The target is a MADF domain-containing protein from Obtectomera.

Target sequence: MWSNARELEFLEAYQRESILWNPKDARYKDKQLVHDAWLRISSDLDIPVEELKKKRDSLLATYRNHRRKVRLSLQSGAGAGSVYKPFWFAYDCMNSFLHDAVTSRKTLNTDTQVTKYLFPYMKPLI

Starting binder: SLLELLSQVDQEEFVEVLKEVKPFMEEQFKEEDYREVKRLIERLIKGEIKVQDLSENELEDLADIQYDYDDYLREKKQEQQ

Predicted structure:
């Protein structure tokens, strides 16, 4: 079972392996380097790679949902005192390195970004 | 424009993708993290709303989940090689 301390340990290791999360890293899609990075994290934490990838997906989902709640609270005109403030232990850590790597408000507001993520599903390439 | 692109979406094909995404969310995410998006997906699957009726915020929520699912599928394919 994952404790908050273990999840933060994982996030610190994950953050150091920028090829796993940073599309701007020139090596980002390199299959062998991605494989090696997961093995380093797995060795450091003594947790199988498959379990680490599931935890990564869960933490990202939680982060995106908190970010979504912040975004919606700003758009609803809730006022400064009513803006949603995540009380999740990992939010500040994940936001510190994922804010620019994950789609930002500016990026999501362009037709190109919404189209890029929705169109492969909604209008498959032939 | 976004409205023109959405008008070209095959609703039936989009719903079939959502049927694959929903169990992925249920397996990987905590219920509190996906409750609102799950409700949106269920309404789309049931035909209660159409993709062209979605707000920009709802489209962004689906795009985020689609990104996670595509990433999951890509990594599963790489593990099999």
């Amino acid at each position: 079972m994952w404790s908050n301390a273990r999840e933060l340990e994982f996030l610190e290791a994950y953050q150091r392996e920028s090829i796993l999360w940073n599309p701007k890293d020139a090596r980002y899609k390199d299959k062998q380097l991605v494989h090696d990075a997961w093995l380093r994290i797995s060795s450091d934490l003594d947790i199988p790679v498959e379990e680490l990838k599931k935890k990564r997906d869960s933490l990202l989902a939680t982060y995106r949902n908190h970010r979504r709640k912040v975004r919606l609270s700003l758009q609803s005109g809730a006022g400064a005192g009513s803006v949603y403030k995540p009380f999740w232990f990992a939010y500040d850590c994940m936001n510190s390195f994922l804010h620019d790597a994950v789609t930002s408000r500016k990026t999501l507001n362009t037709d190109t970004q919404v189209t890029k993520y929705l169109f492969p599903y909604m209008k498959p390439l032939i | 424009s976004l409205l023109e692109l959405l008008s070209q979406v095959d609703q039936e094909e989009f719903v079939e993708v959502l049927k694959e995404v929903k169990p992925f969310m249920e397996e990987q995410f905590k219920e509190e993290d996906y409750r609102e998006v799950k409700r949106l997906i269920e309404r789309l699957i049931k035909g209660e709303i159409k993709v062209q009726d979605l707000s920009e915020n709802e489209l962004e929520d689906l795009a985020d989940i689609q990104y996670d699912y595509d990433d999951y599928l890509r990594e599963k394919k790489q593990e099999q090689q």

Every structure and every verdict on binding here comes from computation, not measurement.

The first trial combines E13Y in the binder's second helix with D71R in its fourth. Glu13 only grazes target Met122, and Asp71 has no steady partner. There is reason to expect that the pair makes binding much stronger, and it becomes the incumbent. The pose shifts: Tyr13 packs against target Tyr121, while Arg71 forms a salt bridge with target Asp57, despite lying near target Arg56 and Arg64. Binder Gln8 and Asp10 gain backbone hydrogen bonds to target Lys123 and Tyr121. Aromatic packing and charge pairing may both contribute, but this trial cannot separate them.

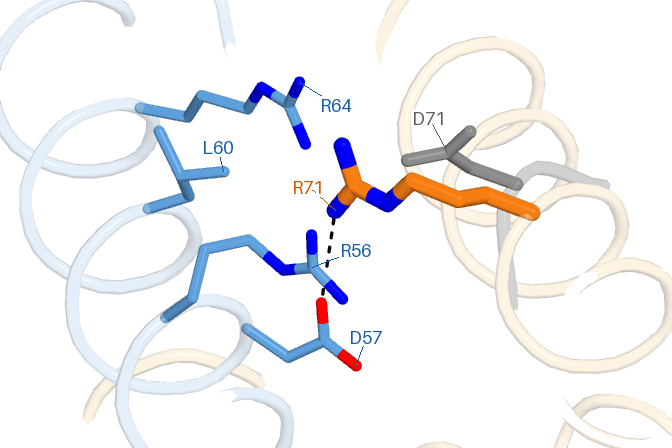
D71R beside target Arg56, Asp57, Leu60 and Arg64, with the old side chain gray, the new one orange and target residues blue. Dashes in these pictures mark polar contacts in a single prediction; the text goes by what most predictions agree on, which may be fewer bonds.

Next come L6E in the first helix and E56D in the fourth. Leu6 packs against target Leu118; Glu56 rests on target Thr110, near the like charge of Asp111. For this variant, the predicted strength of binding shrinks sharply. No reliable pose emerges. Putting a charge against a leucine is a plausible cause, though the shorter acid at 56 may share the blame.

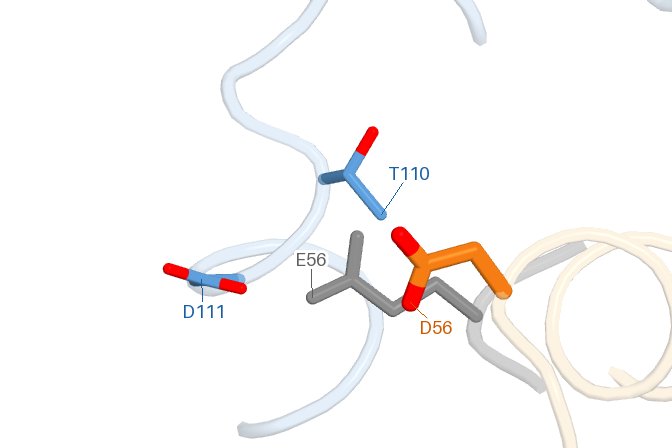
E56D laid onto the incumbent's pose, near target Thr110 and Asp111.

Q28R changes a second-helix glutamine that just brushes target Lys54 and Ser58. Binding is modelled for this edit, which helps greatly and is carried forward. Arg28 packs along target Lys54 and Asp57, forms a salt bridge with Asp57 and makes a backbone hydrogen bond to Ser58. Arginine probably suits the site because its long stem supplies packing while its tip meets the acid.

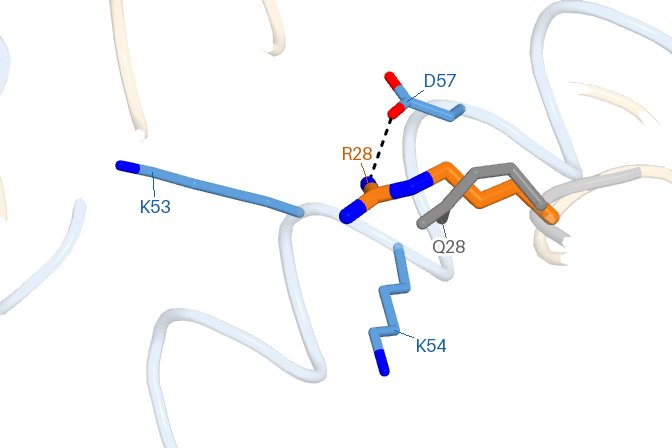
Q28R with target Lys53, Lys54 and Asp57.

F29I alters the adjoining loop, where Phe29 lies against target Asp57 and Ala61. There is reason to expect that it makes binding stronger, and it joins the incumbent. Ile29 keeps only the Ala61 contact, while binder Tyr34 now packs on that alanine too and hydrogen-bonds to target Arg64. A smaller hydrophobic side chain may let the loop settle more closely.

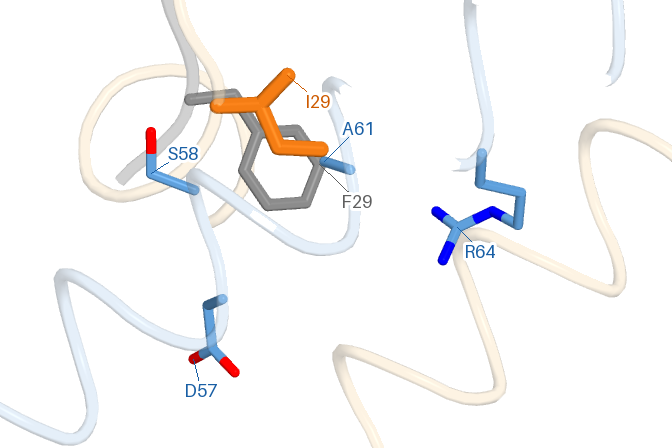
F29I among target Asp57, Ser58, Ala61 and Arg64.

In the same loop, E32M replaces a glutamate that scarcely reaches target Asn65. For the E32M variant, the computed strength of binding falls steeply. The binder adopts a different pose, with Met32 against target Asp57. The old contacts do not explain why so peripheral a residue matters.

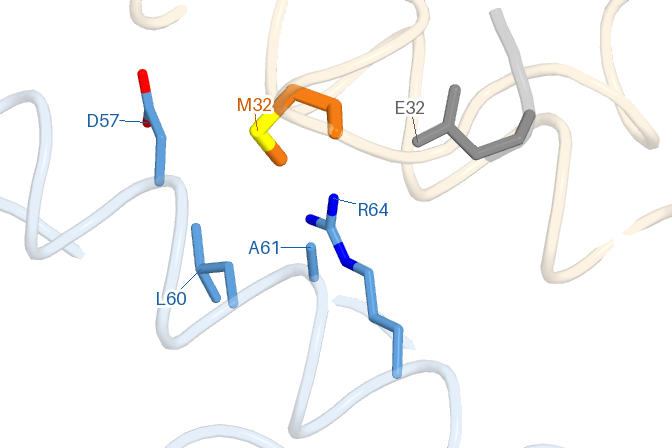
E32M with the old binder laid onto the new pose, near target Asp57, Leu60, Ala61 and Arg64.

D64V edits the fourth helix, where Asp64 packs on target Arg64, forms a salt bridge with Arg105 and hydrogen-bonds to Gln113. Binding is evaluated for D64V, which is predicted to hurt it badly. Val64 retains the packing but neither polar interaction. This basic patch of the target appears to need a carboxylate.

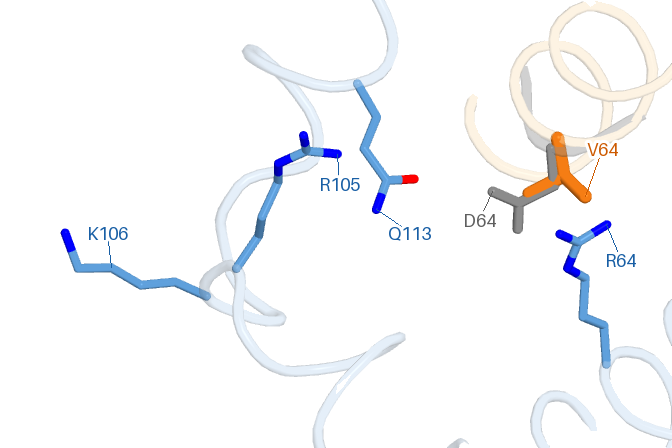
D64V facing target Arg64, Arg105, Lys106 and Gln113.

R71T returns to binder Arg71, which packs on target Arg56 and pairs with Asp57. The edit is expected to make binding much weaker. Thr71 hardly reaches Arg56, and the salt bridge disappears. Relief from the neighbouring positive charge evidently does not repay the loss of reach and charge pairing.

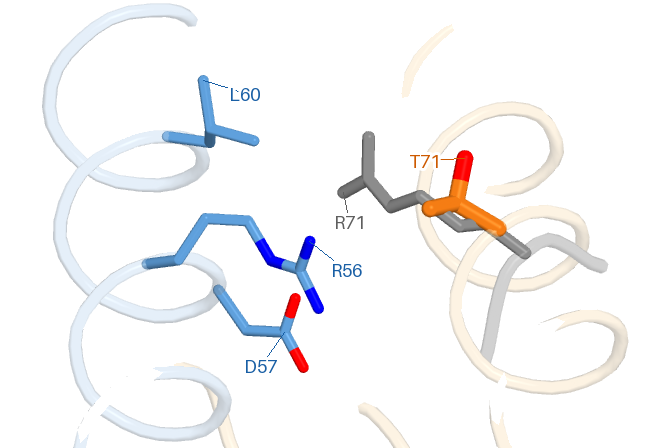
R71T near target Arg56, Asp57 and Leu60.

In the first helix, L5Y replaces a leucine lying against target Thr115 and Met122. For the L5Y variant, the predicted strength of binding declines. Tyr5 touches target Thr115 and Phe119, but the pose shifts, taking binder Leu6 off target Leu118 and breaking the backbone hydrogen bonds of binder Gln8 and Asp10. The ring may be too bulky to sit where leucine does.

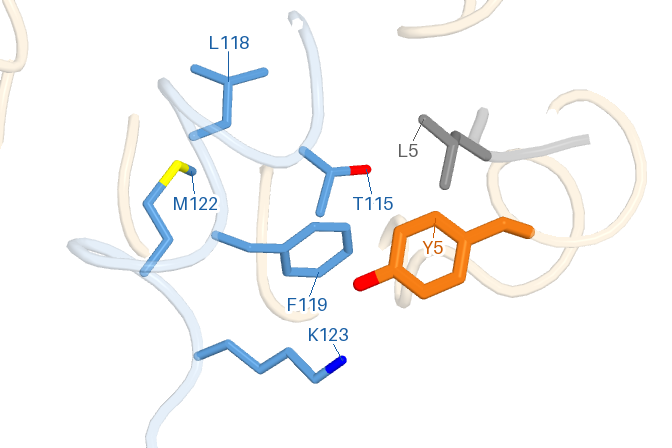
L5Y with target Thr115, Leu118, Phe119, Met122 and Lys123.

L59I and R71H are tried together in the fourth helix. Leu59 packs on target Val114, and Arg71 engages target Arg56 and Asp57. Binding is modelled for the pair, which hurts it severely. Ile59 keeps Val114 and adds target Tyr117, whereas His71 only skims Arg56 and makes no salt bridge. The threonine result points to position 71, although L59I is not tested alone.

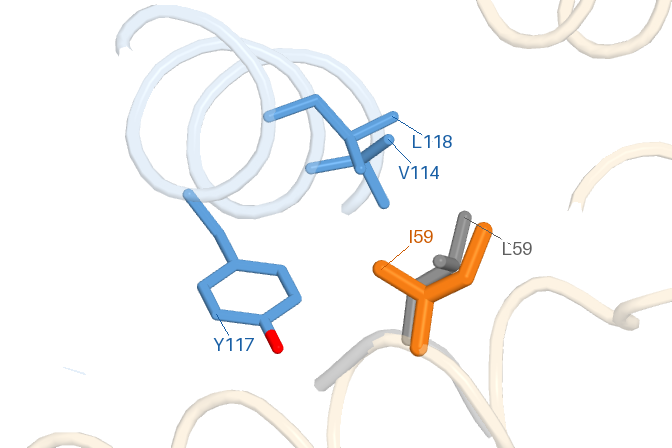
L59I beside target Val114, Tyr117 and Leu118.

R28Q restores the original glutamine in place of Arg28, which in the incumbent forms salt bridges with target Glu50 and Asp57 and packs on Lys54. There is reason to expect that the reversal makes binding far weaker. The variant has no dependable pose. A neutral amide cannot replace those salt bridges, which supports the earlier case for arginine.

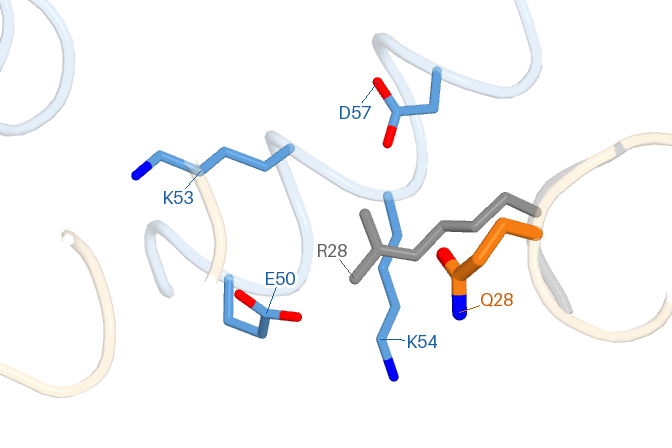
R28Q laid onto the incumbent's pose, near target Glu50, Lys53, Lys54 and Asp57.

R71Y puts an aromatic ring where binder Arg71 meets target Arg56 and Asp57. For this variant, the computed strength of binding drops greatly. In a shifted pose, Tyr71 packs against target Trp21, Tyr28, Arg56 and Leu60 and hydrogen-bonds to the Trp21 backbone. Yet the Asp57 pairing is gone, as is the salt bridge from binder Glu27 to target Lys54. Richer local packing seems not to compensate for a disturbed interface.

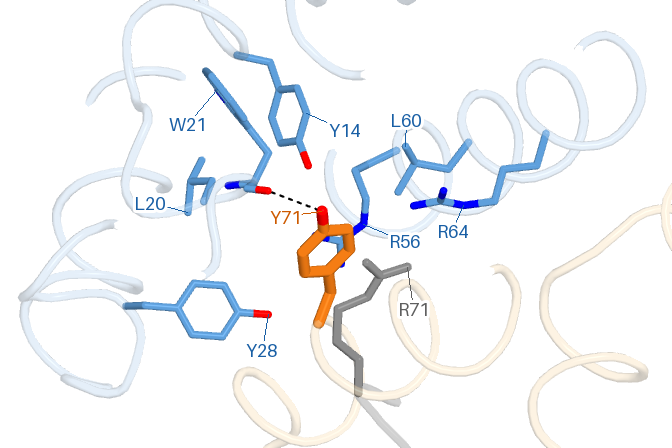
R71Y among target Tyr14, Leu20, Trp21, Tyr28, Arg56, Leu60 and Arg64.

Q66M changes a fourth-helix glutamine that packs on target Tyr117 and hydrogen-bonds to Tyr121. Binding is evaluated for Q66M, which is predicted to hurt it. Met66 preserves the packing without the hydrogen bond; the pose shifts, and binder Gln8 and Asp10 lose their backbone pairing with the target. The amide may help hold this region in register.

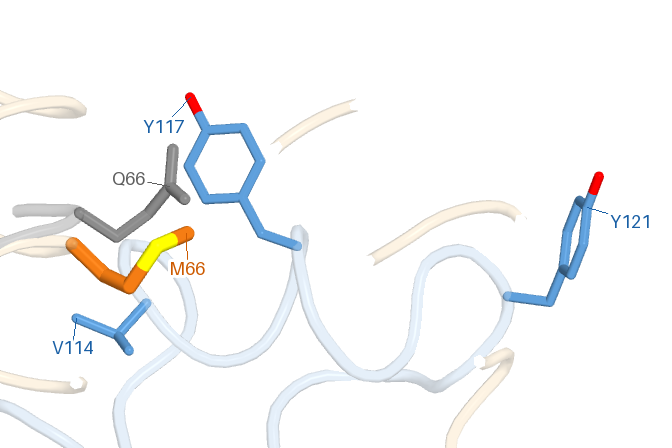
Q66M near target Val114, Tyr117 and Tyr121.

R28E reverses the charge of the binder arginine paired with target Glu50 and Asp57. There is reason to expect that this makes binding much weaker. Glu28 finds no lasting contact, and the binder shifts. Repulsion from the target's acids is the likely reason.

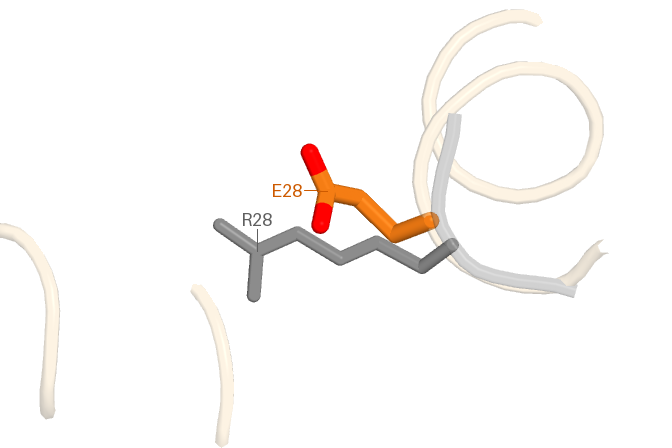
R28E with the old binder laid onto the new pose, where no target residue is close enough to be drawn.

R71K keeps the positive charge with which binder Arg71 pairs with target Asp57, alongside Arg56. For the R71K variant, the predicted strength of binding shrinks markedly. Lys71 hydrogen-bonds to the backbone of target Leu20 and stays near the like charge of Arg56, without bridging to Asp57. Charge alone thus seems insufficient: arginine's flat guanidinium group may be what allows packing and pairing at once.

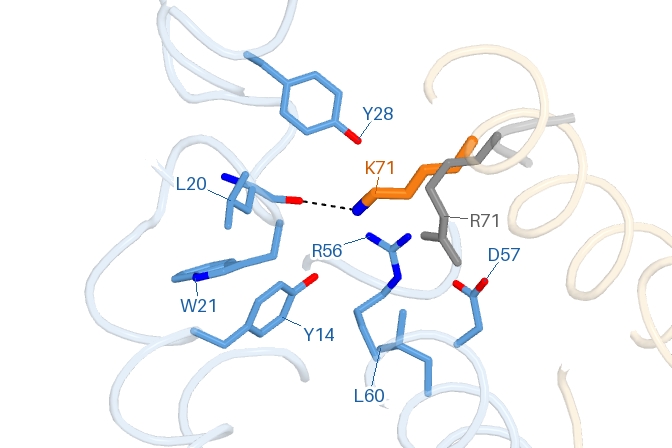
R71K among target Tyr14, Leu20, Trp21, Tyr28, Arg56, Asp57 and Leu60.

I29K replaces the loop isoleucine resting on target Ala61. Binding is modelled for this edit, which hurts it greatly. No credible pose results. Both phenylalanine and isoleucine pack here, suggesting that this nonpolar spot accommodates a charged side chain poorly.

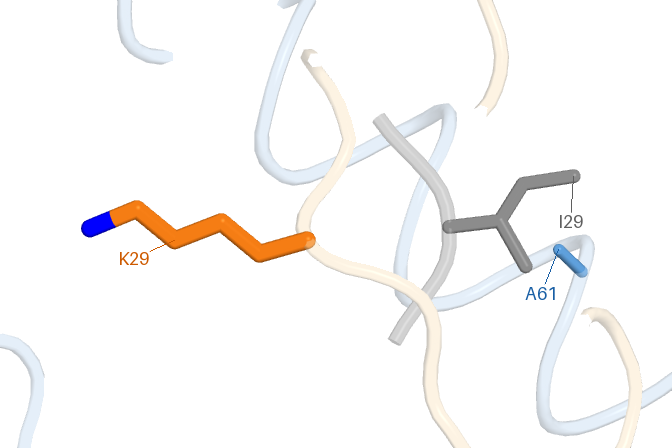
I29K laid onto the incumbent's pose, beside target Ala61.

Q8E and R28M come together. Gln8, in the first helix, pairs with target Lys123 through the backbone, while Arg28 engages target Glu50, Lys54, Asp57 and Ser58. The combination is expected to make binding far weaker. The complex cannot be placed with confidence. Methionine offers length without charge, so its failure would agree with the other replacements of Arg28, but Q8E could contribute.

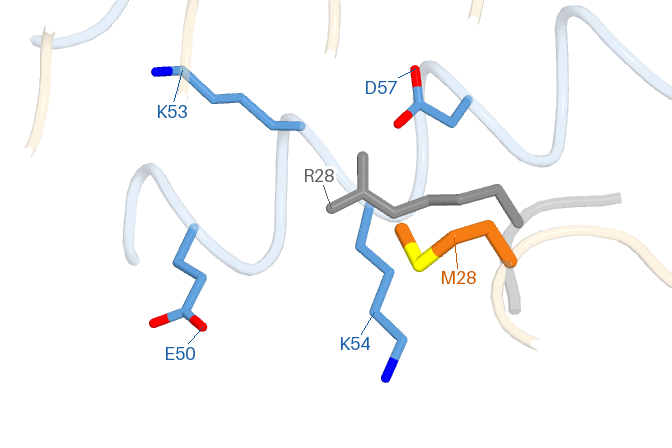
R28M with target Glu50, Lys53, Lys54 and Asp57.

E27S and I29V flank binder Arg28. Glu27, in the second helix, forms a salt bridge with target Lys54, and Ile29 packs on Ala61. For this variant, the computed strength of binding falls sharply. Ser27 has no steady partner; Val29 still touches Ala61, but binder Tyr34 loses its hold on target Ala61 and Arg64. The missing salt bridge, the smaller hydrophobic group or both may be responsible.

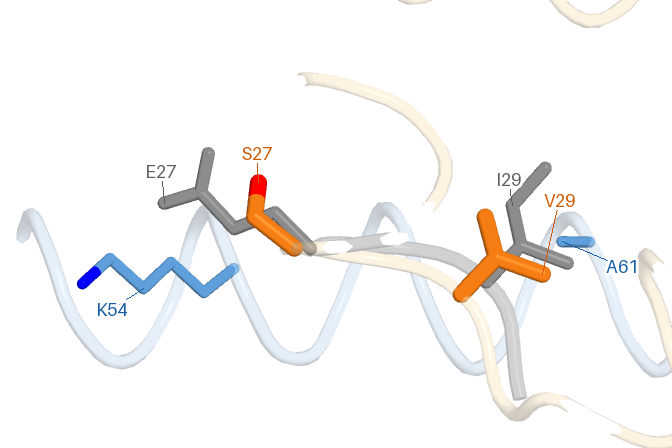
I29V and E27S with target Lys54 and Ala61.

E27K is paired with E56D. Glu27 bridges to target Lys54, and Glu56 packs on target Thr110 near Asp111. Binding is evaluated for the pair, which is predicted to hurt it badly. The pose shifts, leaving Lys27 unengaged and Asp56 in marginal contact with target Leu108. Lysine facing lysine is plausibly unfavorable, but neither edit is isolated.

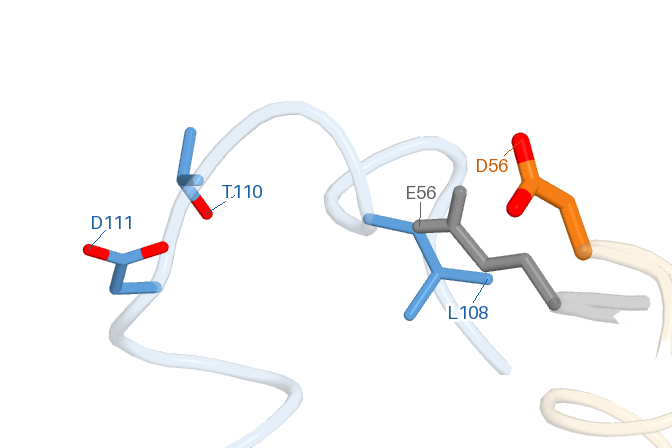
E56D near target Leu108, Thr110 and Asp111.

L5R replaces the first-helix leucine that packs on target Thr115 and Met122. There is reason to expect that it makes binding weaker. Arg5 gains a salt bridge with target Asp111 and a hydrogen bond to Thr115, but gives up Met122, and binder Leu6 leaves target Leu118. As with tyrosine, the new contacts seem worth less than leucine's compact fit.

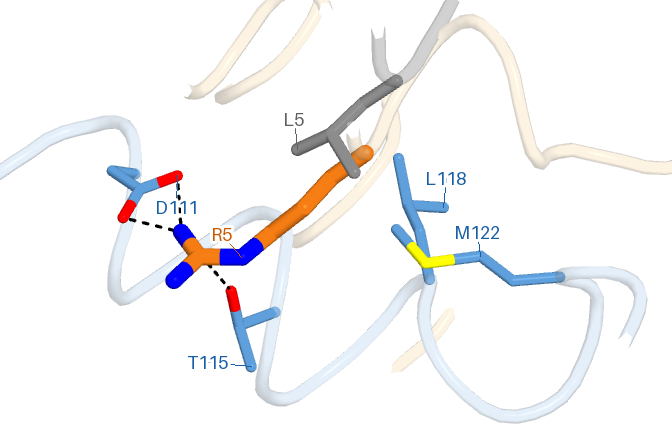
L5R with target Asp111, Thr115, Leu118 and Met122.

The best design overall is the incumbent from the fourth trial, carrying E13Y, Q28R, F29I and D71R. Its interface is confidently modelled, and its predicted binding is far stronger than that of the start.

Final binder: SLLELLSQVDQEYFVEVLKEVKPFMEERIKEEDYREVKRLIERLIKGEIKVQDLSENELEDLADIQYDYDRYLREKKQEQQ

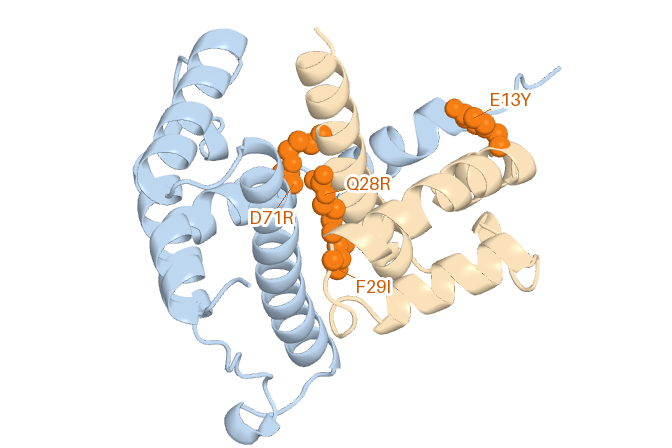
The whole final complex, with the target pale blue, the binder pale orange and side chains that differ from the start as orange spheres.

The predictions favor arginine at binder positions 28 and 71, both reaching target Asp57, with Arg28 also meeting Glu50. They favor isoleucine at 29 against target Ala61, and an acid at 64 facing target Arg105. Binder Glu27 opposite target Lys54 also looks worth keeping, though it is only changed alongside other edits.

On the target's nonpolar stretch from Val114 to Met122, the favored binder presents Leu5 and Leu6, packs Tyr13 and Phe14 against target Tyr121, and hydrogen-bonds to that tyrosine through Gln66. The evidence for Leu6 and Tyr13 comes from paired edits.

The predictions argue against replacing either arginine, even with lysine at 71, against bulk or charge at 5, against lysine at 29, and against nonpolar substitutes at 32, 64 and 66. They also discourage gaining a local contact at the expense of the backbone pairing with target Tyr121 and Lys123 or the seating of binder Tyr34.